A minibinder for a DUF6854 domain protein from Reyranella

Target, the Reyranella DUF6854 domain-containing protein: MTVTVVTRWTTPDAAASTAIAKRSKALWMKNGALDVRLNQIFTGPDTGNWLFIVVFADMAAYAKSFSTVSGSPDLQALLAENAKVGAVMHERMLLVGADI

Starting minibinder, 92 residues: DFLDDPDMKVDPAKARKYLRLARRLGAKAKLHRNRFGGAWLTWRDKKDRRASYDLPPAQPGFKLSGILIDLAQSIISGEPEAAERLRKIRAQ

Predicted starting complex, target first:
């Protein structure tokens, strides 16, 4: 079963935050992610917010990748840059893939 | 129900450690659990916006220190003053 982490963000500077997200994607893809996407919400109460979506093959792959990346200097630098932009994390969800 | 999986269950002792860190950083955090053993934190940031953060299941590969850092950065994103509180905690 795939495991997907979704974080929802606001940002006052979409260009800056999307550039940071592109670098974050490269970091996660290098460290075991199957896919990384950045979507902007078009409808609903969170219209205009951003979803950063990271897919892992299973829970073990997620655990290994997150343990390596979350404490790394590379991620800490990206989070510091995003903080300077003014981006705010509002929600972090863990999704389990259904077999379809 | 495919959510009823022992690999999805969060260790209660670790959940309390995450809650304690959030509170030490100044967040008015609450711990929630679902019927499947999943857990998450909620808090209100400086602008009274609701935040929600899933807590990782009890997998042997999850390292507590990495998760604590990511949680701390998530709180700081909504309350930058928490960065100084994190520095004081790490200096101890």
């Amino acid at each position: 079963m795939t495991v997907t982490v979704v974080t929802r963000w606001t940002t006052p500077d979409a260009a800056a935050s999307t550039a940071i997200a592109k670098r974050s994607k490269a970091l996660w893809m290098k460290n075991g992610a199957l896919d990384v996407r950045l979507n902007q919400i078009f409808t609903g109460p969170d219209t205009g917010n951003w979803l950063f979506i990271v897919v892992f093959a299973d829970m073990a792959a997620y655990a290994k990748s997150f343990s390596t990346v979350s404490g790394s200097p590379d991620l800490q630098a990206l989070l510091a840059e995003n903080a300077k932009v003014g981006a705010v994390m509002h929600e972090r969800m863990l999704l389990v893939g259904a077999d379809i | 129900d495919f959510l009823d999986d022992p690999d999805m269950k969060v260790d209660p002792a670790k959940a309390r450690k995450y809650l304690r860190l959030a509170r030490r950083l100044g967040a008015k955090a609450k711990l929630h659990r679902n019927r499947f053993g999943g857990a998450w934190l909620t808090w209100r940031d400086k602008k009274d916006r609701r935040a929600s953060y899933d807590l990782p299941p009890a997998q042997p590969g999850f390292k507590l220190s990495g998760i604590l850092i990511d949680l701390a950065q998530s709180i700081i994103s909504g309350e930058p003053e928490a960065a100084e509180r994190l520095r004081k905690i790490r200096a101890q």

The site combined a target strand, V88 to V96, with the helical face bearing M59, Y62, A63, F66 and S67. The binder's third strand paired with the target strand, its following loop lay across the helical face, and its second helix reached target F66 and L79. All structures, and all gains or losses in binding, were computed rather than measured. Each mutant was compared with its parent, the best design up to that point.

1. R50->E, K63->D and G66->W came first. R50 had grazed target H90, K63 had packed against target S67 with a backbone hydrogen bond, and G66 had brushed target S70 and G71. The replacements made for a far worse predicted binder, with no reliable pose. Tryptophan may have been too large for the glycine's space, though the two charge reversals could also have been responsible.

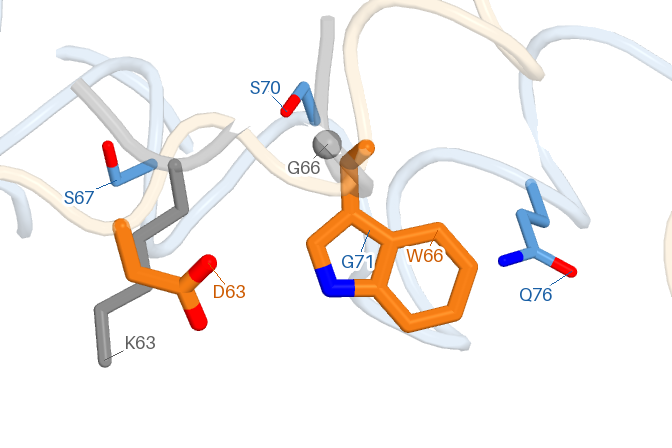
G66->W and K63->D, laid onto the parent's pose near target S67, S70, G71 and Q76, with old side chains gray, new ones orange and target residues blue. Only one of the repeated predictions is pictured each time, with dashes for its possible hydrogen bonds; the text follows the consensus of the predictions, so the two can differ.

2. R50->N, S52->Y and F62->H altered the strand and loop. R50 had skimmed target H90, the S52 backbone had paired with target H90 and R92, and F62 had rested on target M59, Y62, A63 and F66. The model expected binding to fall steeply, and gave no dependable placement. A polar histidine plausibly suited that hydrophobic patch poorly, and tyrosine may have crowded the paired strands.

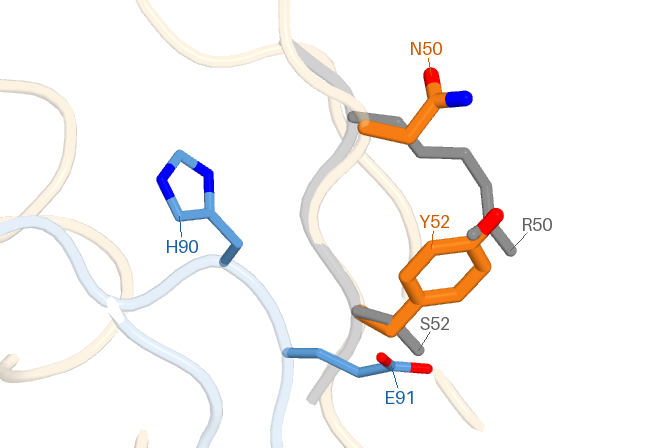
S52->Y and R50->N beside target H90 and E91.

3. The next mutant carried L3->I, D7->N, A51->L and K63->E. L3 had lacked a steady contact, D7 and A51 had grazed target M59 and H90 respectively, and K63 had held target S67. The parent remained the better predicted binder. L51 packed on target H90 and E63 kept the lysine's contacts, while binder W43 left target M89. These small shifts did not clearly explain the decline.

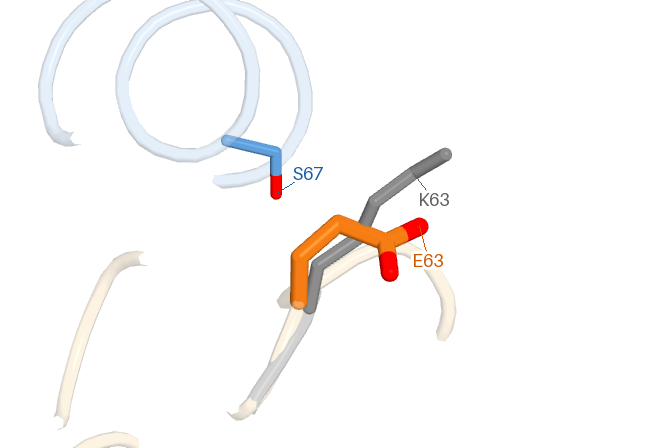
K63->E next to target S67.

4. Y53->F, D54->Y and K63->F each introduced an aromatic side chain. Y53 had packed on target R92 and K63 on target S67. D54 had formed backbone hydrogen bonds and a salt bridge with target R92, and had also hydrogen-bonded to the backbone of target L94. For predicted binding, the set was very harmful, leaving no trustworthy pose. Losing the aspartate was a likely cause, since tyrosine could not reproduce its compact, charged grip.

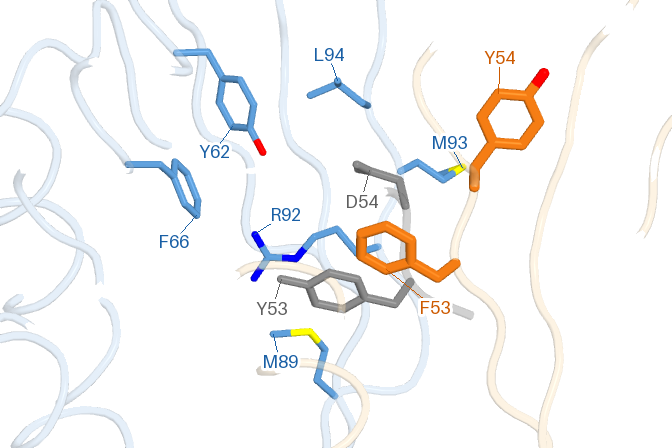
D54->Y and Y53->F with target Y62, F66, M89, R92, M93 and L94.

5. A51->V, Q59->L and F62->M were tried together. A51 had made slight contact with target H90, Q59 had lain on target M59 and A63, and F62 had covered target M59, Y62, A63 and F66. The combination probably impaired binding severely, as the model could not settle on a complex. With no new contacts to inspect, this mutant alone could not identify the culprit.

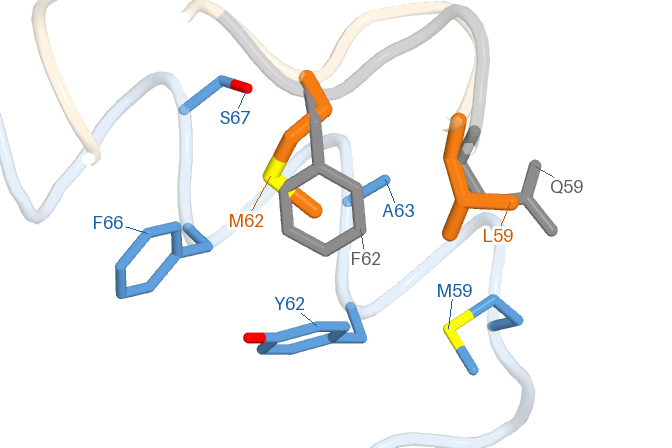
F62->M and Q59->L near target M59, Y62, A63, F66 and S67.

6. R49->Y, Q59->K, I67->Y and D70->V spanned strand, loop and helix. R49 had packed on target H90, Q59 on target M59 and A63, and I67 and D70 on target F66, with D70 also salt-bridged to target R92. The result was a much worse predicted binder whose position was uncertain. Valine could not form that salt bridge, and tyrosine at 67 may have crowded target F66.

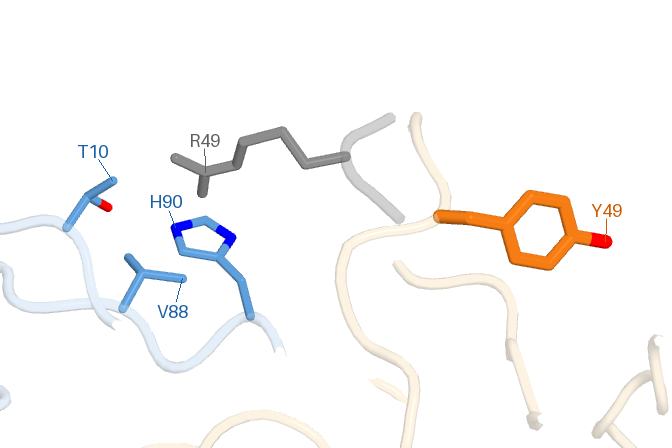
R49->Y, laid onto the parent's pose, with target T10, V88 and H90.

7. A51->V, G66->A and S74->M enlarged small residues that had only brushed the target: A51 at H90, G66 at S70 and G71, and S74 at M89. The model expected binding to rise sharply, and this mutant became the parent. V51 now packed on target H90, A66 on target F66, and M74 across target M89, E91 and R92, although K63 let go of target S67. Together the replacements seemed to fill loose spaces with nonpolar atoms, and alanine may also have steadied the helix. V51 had been present in mutant 5 too, so it did not guarantee a gain.

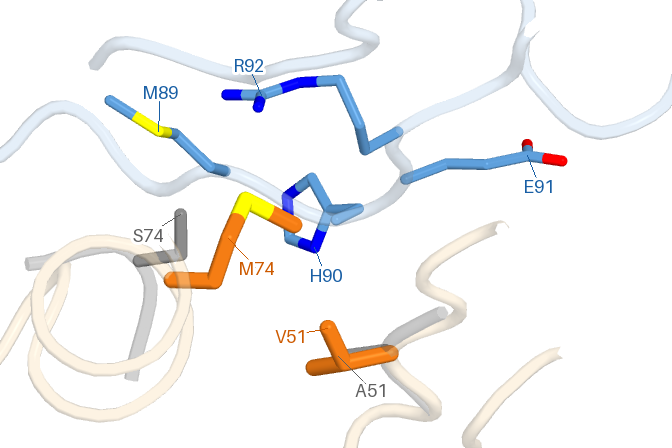
S74->M and A51->V against target M89, H90, E91 and R92.

8. Y53->D, Q59->W and F62->Y followed. Y53 had leaned on target R92, while Q59 and F62 had shared the helical face around target M59 and A63. The parent was by far the better predicted binder. D53 gained a salt bridge to target R92 and W59 reached target A60, but the pose shifted, Y62 barely met the target, and A66 left target F66. The added hydroxyl or the bulky tryptophan may have pushed the loop off its hydrophobic seat.

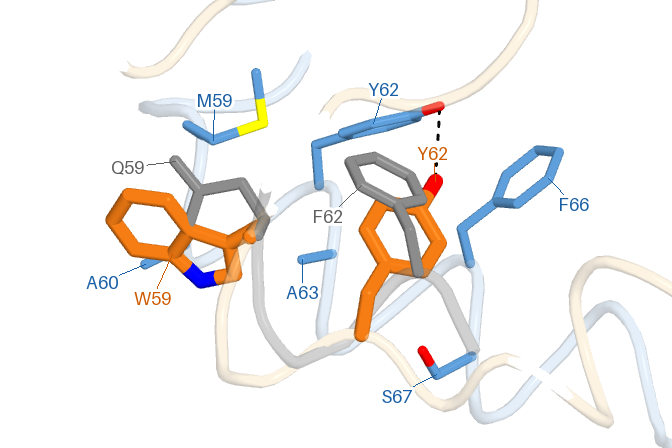
F62->Y and Q59->W with target M59, A60, Y62, A63, F66 and S67.

9. The replacements here were F2->L, Q59->E, A66->M and I69->T. On the target, F2 had touched V96, Q59 had touched M59 and A63, A66 had met F66, and I69 had met S70. For predicted binding, they were strongly detrimental. L2 and M66 reached more of the target, but E59 traded target A63 for A60, and T69 only grazed target Q76. Like tryptophan earlier, methionine may have exceeded the room at position 66, though neither was tested alone.

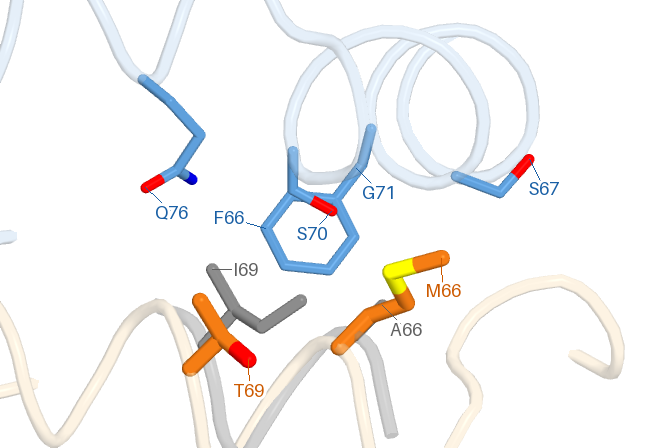
A66->M and I69->T near target F66, S67, S70, G71 and Q76.

10. S52->H, D54->I and Q59->V came next. S52 and D54 had paired with the target strand, and Q59 had lain on target M59 and A63. The changes probably weakened binding greatly. The backbone pairing survived and V59 kept the glutamine's partners, but I54 lost the hydrogen bond to target L94, and A66 slipped off target F66. As in mutant 4, this suggested that position 54 needed its small polar side chain.

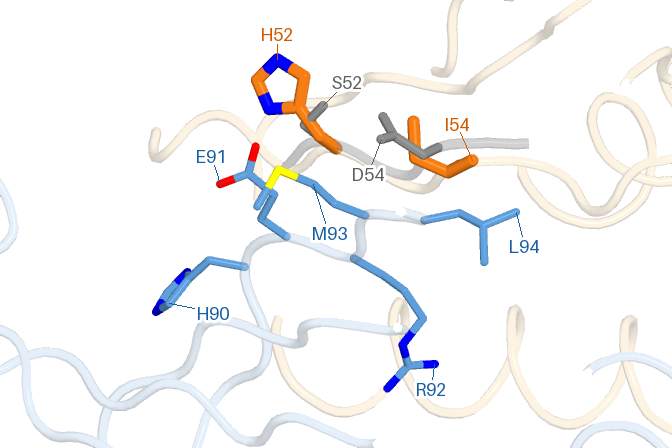
D54->I and S52->H along target H90, E91, R92, M93 and L94.

11. M74->N, A82->V, L86->I and R90->K altered the second and third helices. M74 had spanned target M89, E91 and R92, A82 had grazed target A83, and L86 had packed on target L79. R90 had hydrogen-bonded to target Q76 and the backbone of target S70 and S72. They made for a worse predicted binder. N74 retained only target M89, V82 had no steady contact, and I86 and K90 merely brushed target Q76. Reduced packing and the loss of arginine's hydrogen bonds could each account for this.

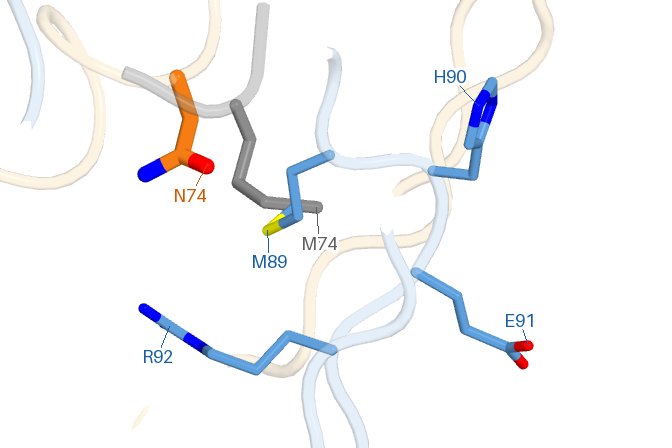
M74->N beside target M89, H90, E91 and R92.

12. L55->V, I69->M and L86->M exchanged one hydrophobic residue for another. L55 had skimmed target L94, I69 had packed on target S70, and L86 on target L79. The model expected binding to fall. V55 and M86 made no steady contact, M69 moved to target Q76, and D54 lost its hydrogen bond to target L94. Side-chain shape apparently mattered here as well as hydrophobicity.

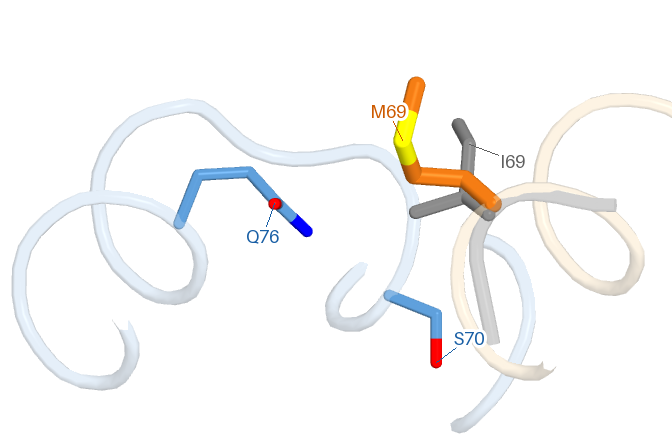
I69->M with target S70 and Q76.

13. F2->P, M8->L, A58->S and F62->M were combined. F2 and M8 had packed on target V96, A58 had made no steady contact, and F62 had covered target M59, Y62, A63 and F66. The mutant was predicted to outperform the parent, and replaced it. P2 and S58 stayed clear of the target, L8 kept target V96, and M62 kept all the phenylalanine's partners except target M59. P56 gained target F66, and K63 regained target S67. Flexible methionine may have let the loop settle, although it was not isolated. With V51 and M62 now both accommodated, suspicion for mutant 5 fell on Q59->L.

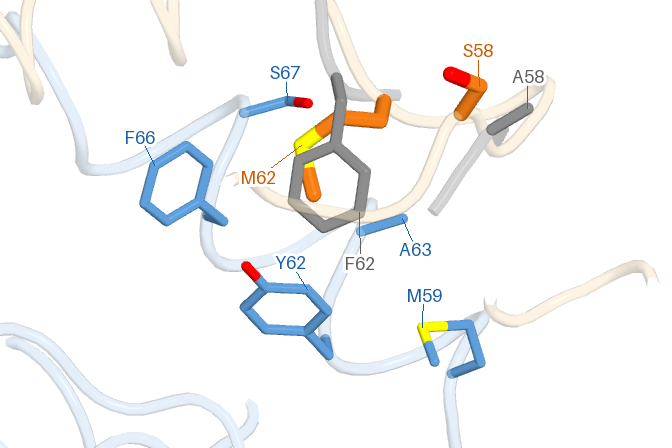
F62->M and A58->S with target M59, Y62, A63, F66 and S67.

14. Y53->K, P56->E, K63->H and M74->I all changed contact residues. On the target, Y53 had met R92, P56 had met F66, K63 had held S67, and M74 had spanned M89, E91 and R92. For predicted binding, the mutant was very damaging, and no credible pose emerged. Lysine may have been repelled by target R92, glutamate was a poor match for an aromatic ring, and isoleucine lacked methionine's reach.

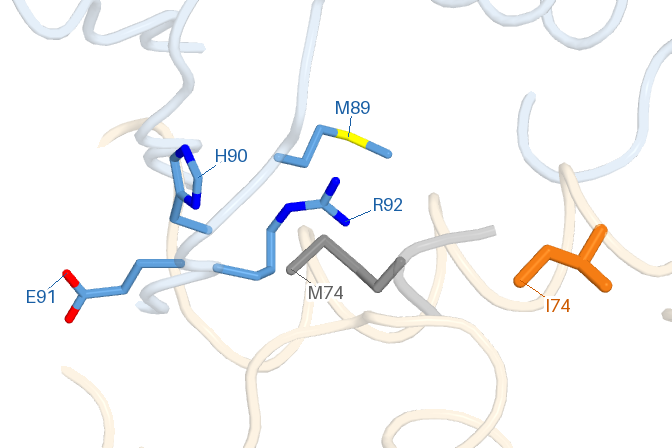
M74->I, laid onto the parent's pose, near target M89, H90, E91 and R92.

15. D45->N, R50->Q, V51->L and Q59->Y were made together. D45 and R50 had grazed target V88 and H90 respectively, V51 had packed on target H90, and Q59 on target M59. They probably impaired binding substantially. N45 and Q50 remained marginal, L51 kept target H90, and Y59 spread onto target A60 and A63, but P56 and A66 both lost target F66. The larger ring may have levered the loop away.

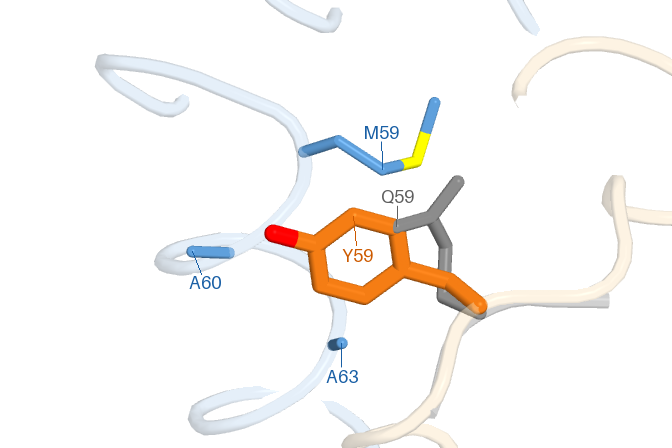
Q59->Y against target M59, A60 and A63.

16. K46->S, Q59->L and I67->V replaced a loop lysine with no steady contact, the glutamine on target M59, and an isoleucine on target F66. They made for a far worse predicted binder. S46 stayed clear and L59 added target A63, but V67 barely reached target F66, V51 left target H90, and D54 lost its hydrogen bond to target L94. The shorter valine plausibly loosened the packing, and L59 again came under suspicion.

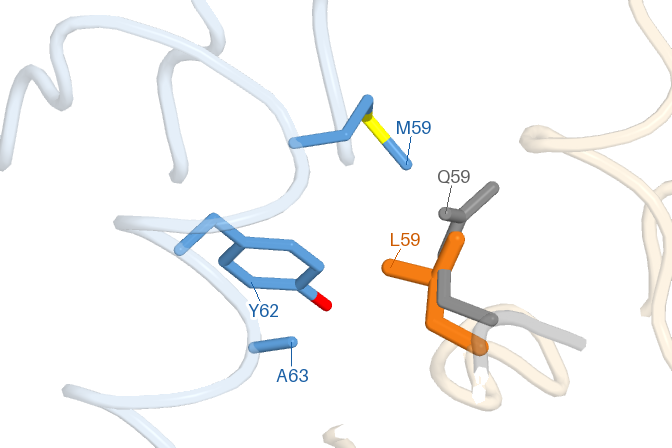
Q59->L near target M59, Y62 and A63.

The best design was mutant 13, carrying F2->P, M8->L, A51->V, A58->S, F62->M, G66->A and S74->M. It was predicted to bind far better than the start, with a confidently modelled interface.

Its sequence: DPLDDPDLKVDPAKARKYLRLARRLGAKAKLHRNRFGGAWLTWRDKKDRRVSYDLPPSQPGMKLSAILIDLAQMIISGEPEAAERLRKIRAQ

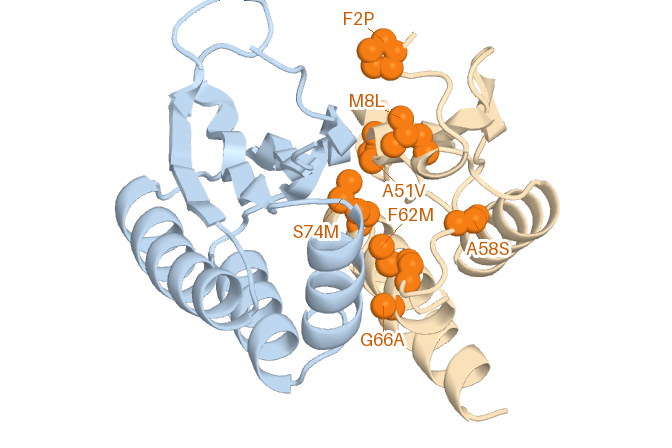
The whole final complex, with the target pale blue, the binder pale orange and side chains differing from the start as orange spheres.

The predictions favored a binder strand paired with target H90 and R92 through S52 and D54, with the aspartate also reaching the backbone of target L94 and D70 salt-bridged to target R92. Around target F66 they favored closely fitted nonpolar side chains: P56, methionine or phenylalanine at 62, a small alanine at 66, and I67. Valine at 51 suited target H90, and a long, flexible methionine at 74 suited target M89, E91 and R92.

They disfavored bulk at binder positions 52, 54 and 66, polar rings at 62, and shorter side chains at 67 and 74. Every mutant that replaced binder Q59 fared far worse, even when the new residue touched more of the target, and those replacing K63 or L86 also lost ground. Since replacements always came in groups, these preferences remained inferences rather than isolated effects.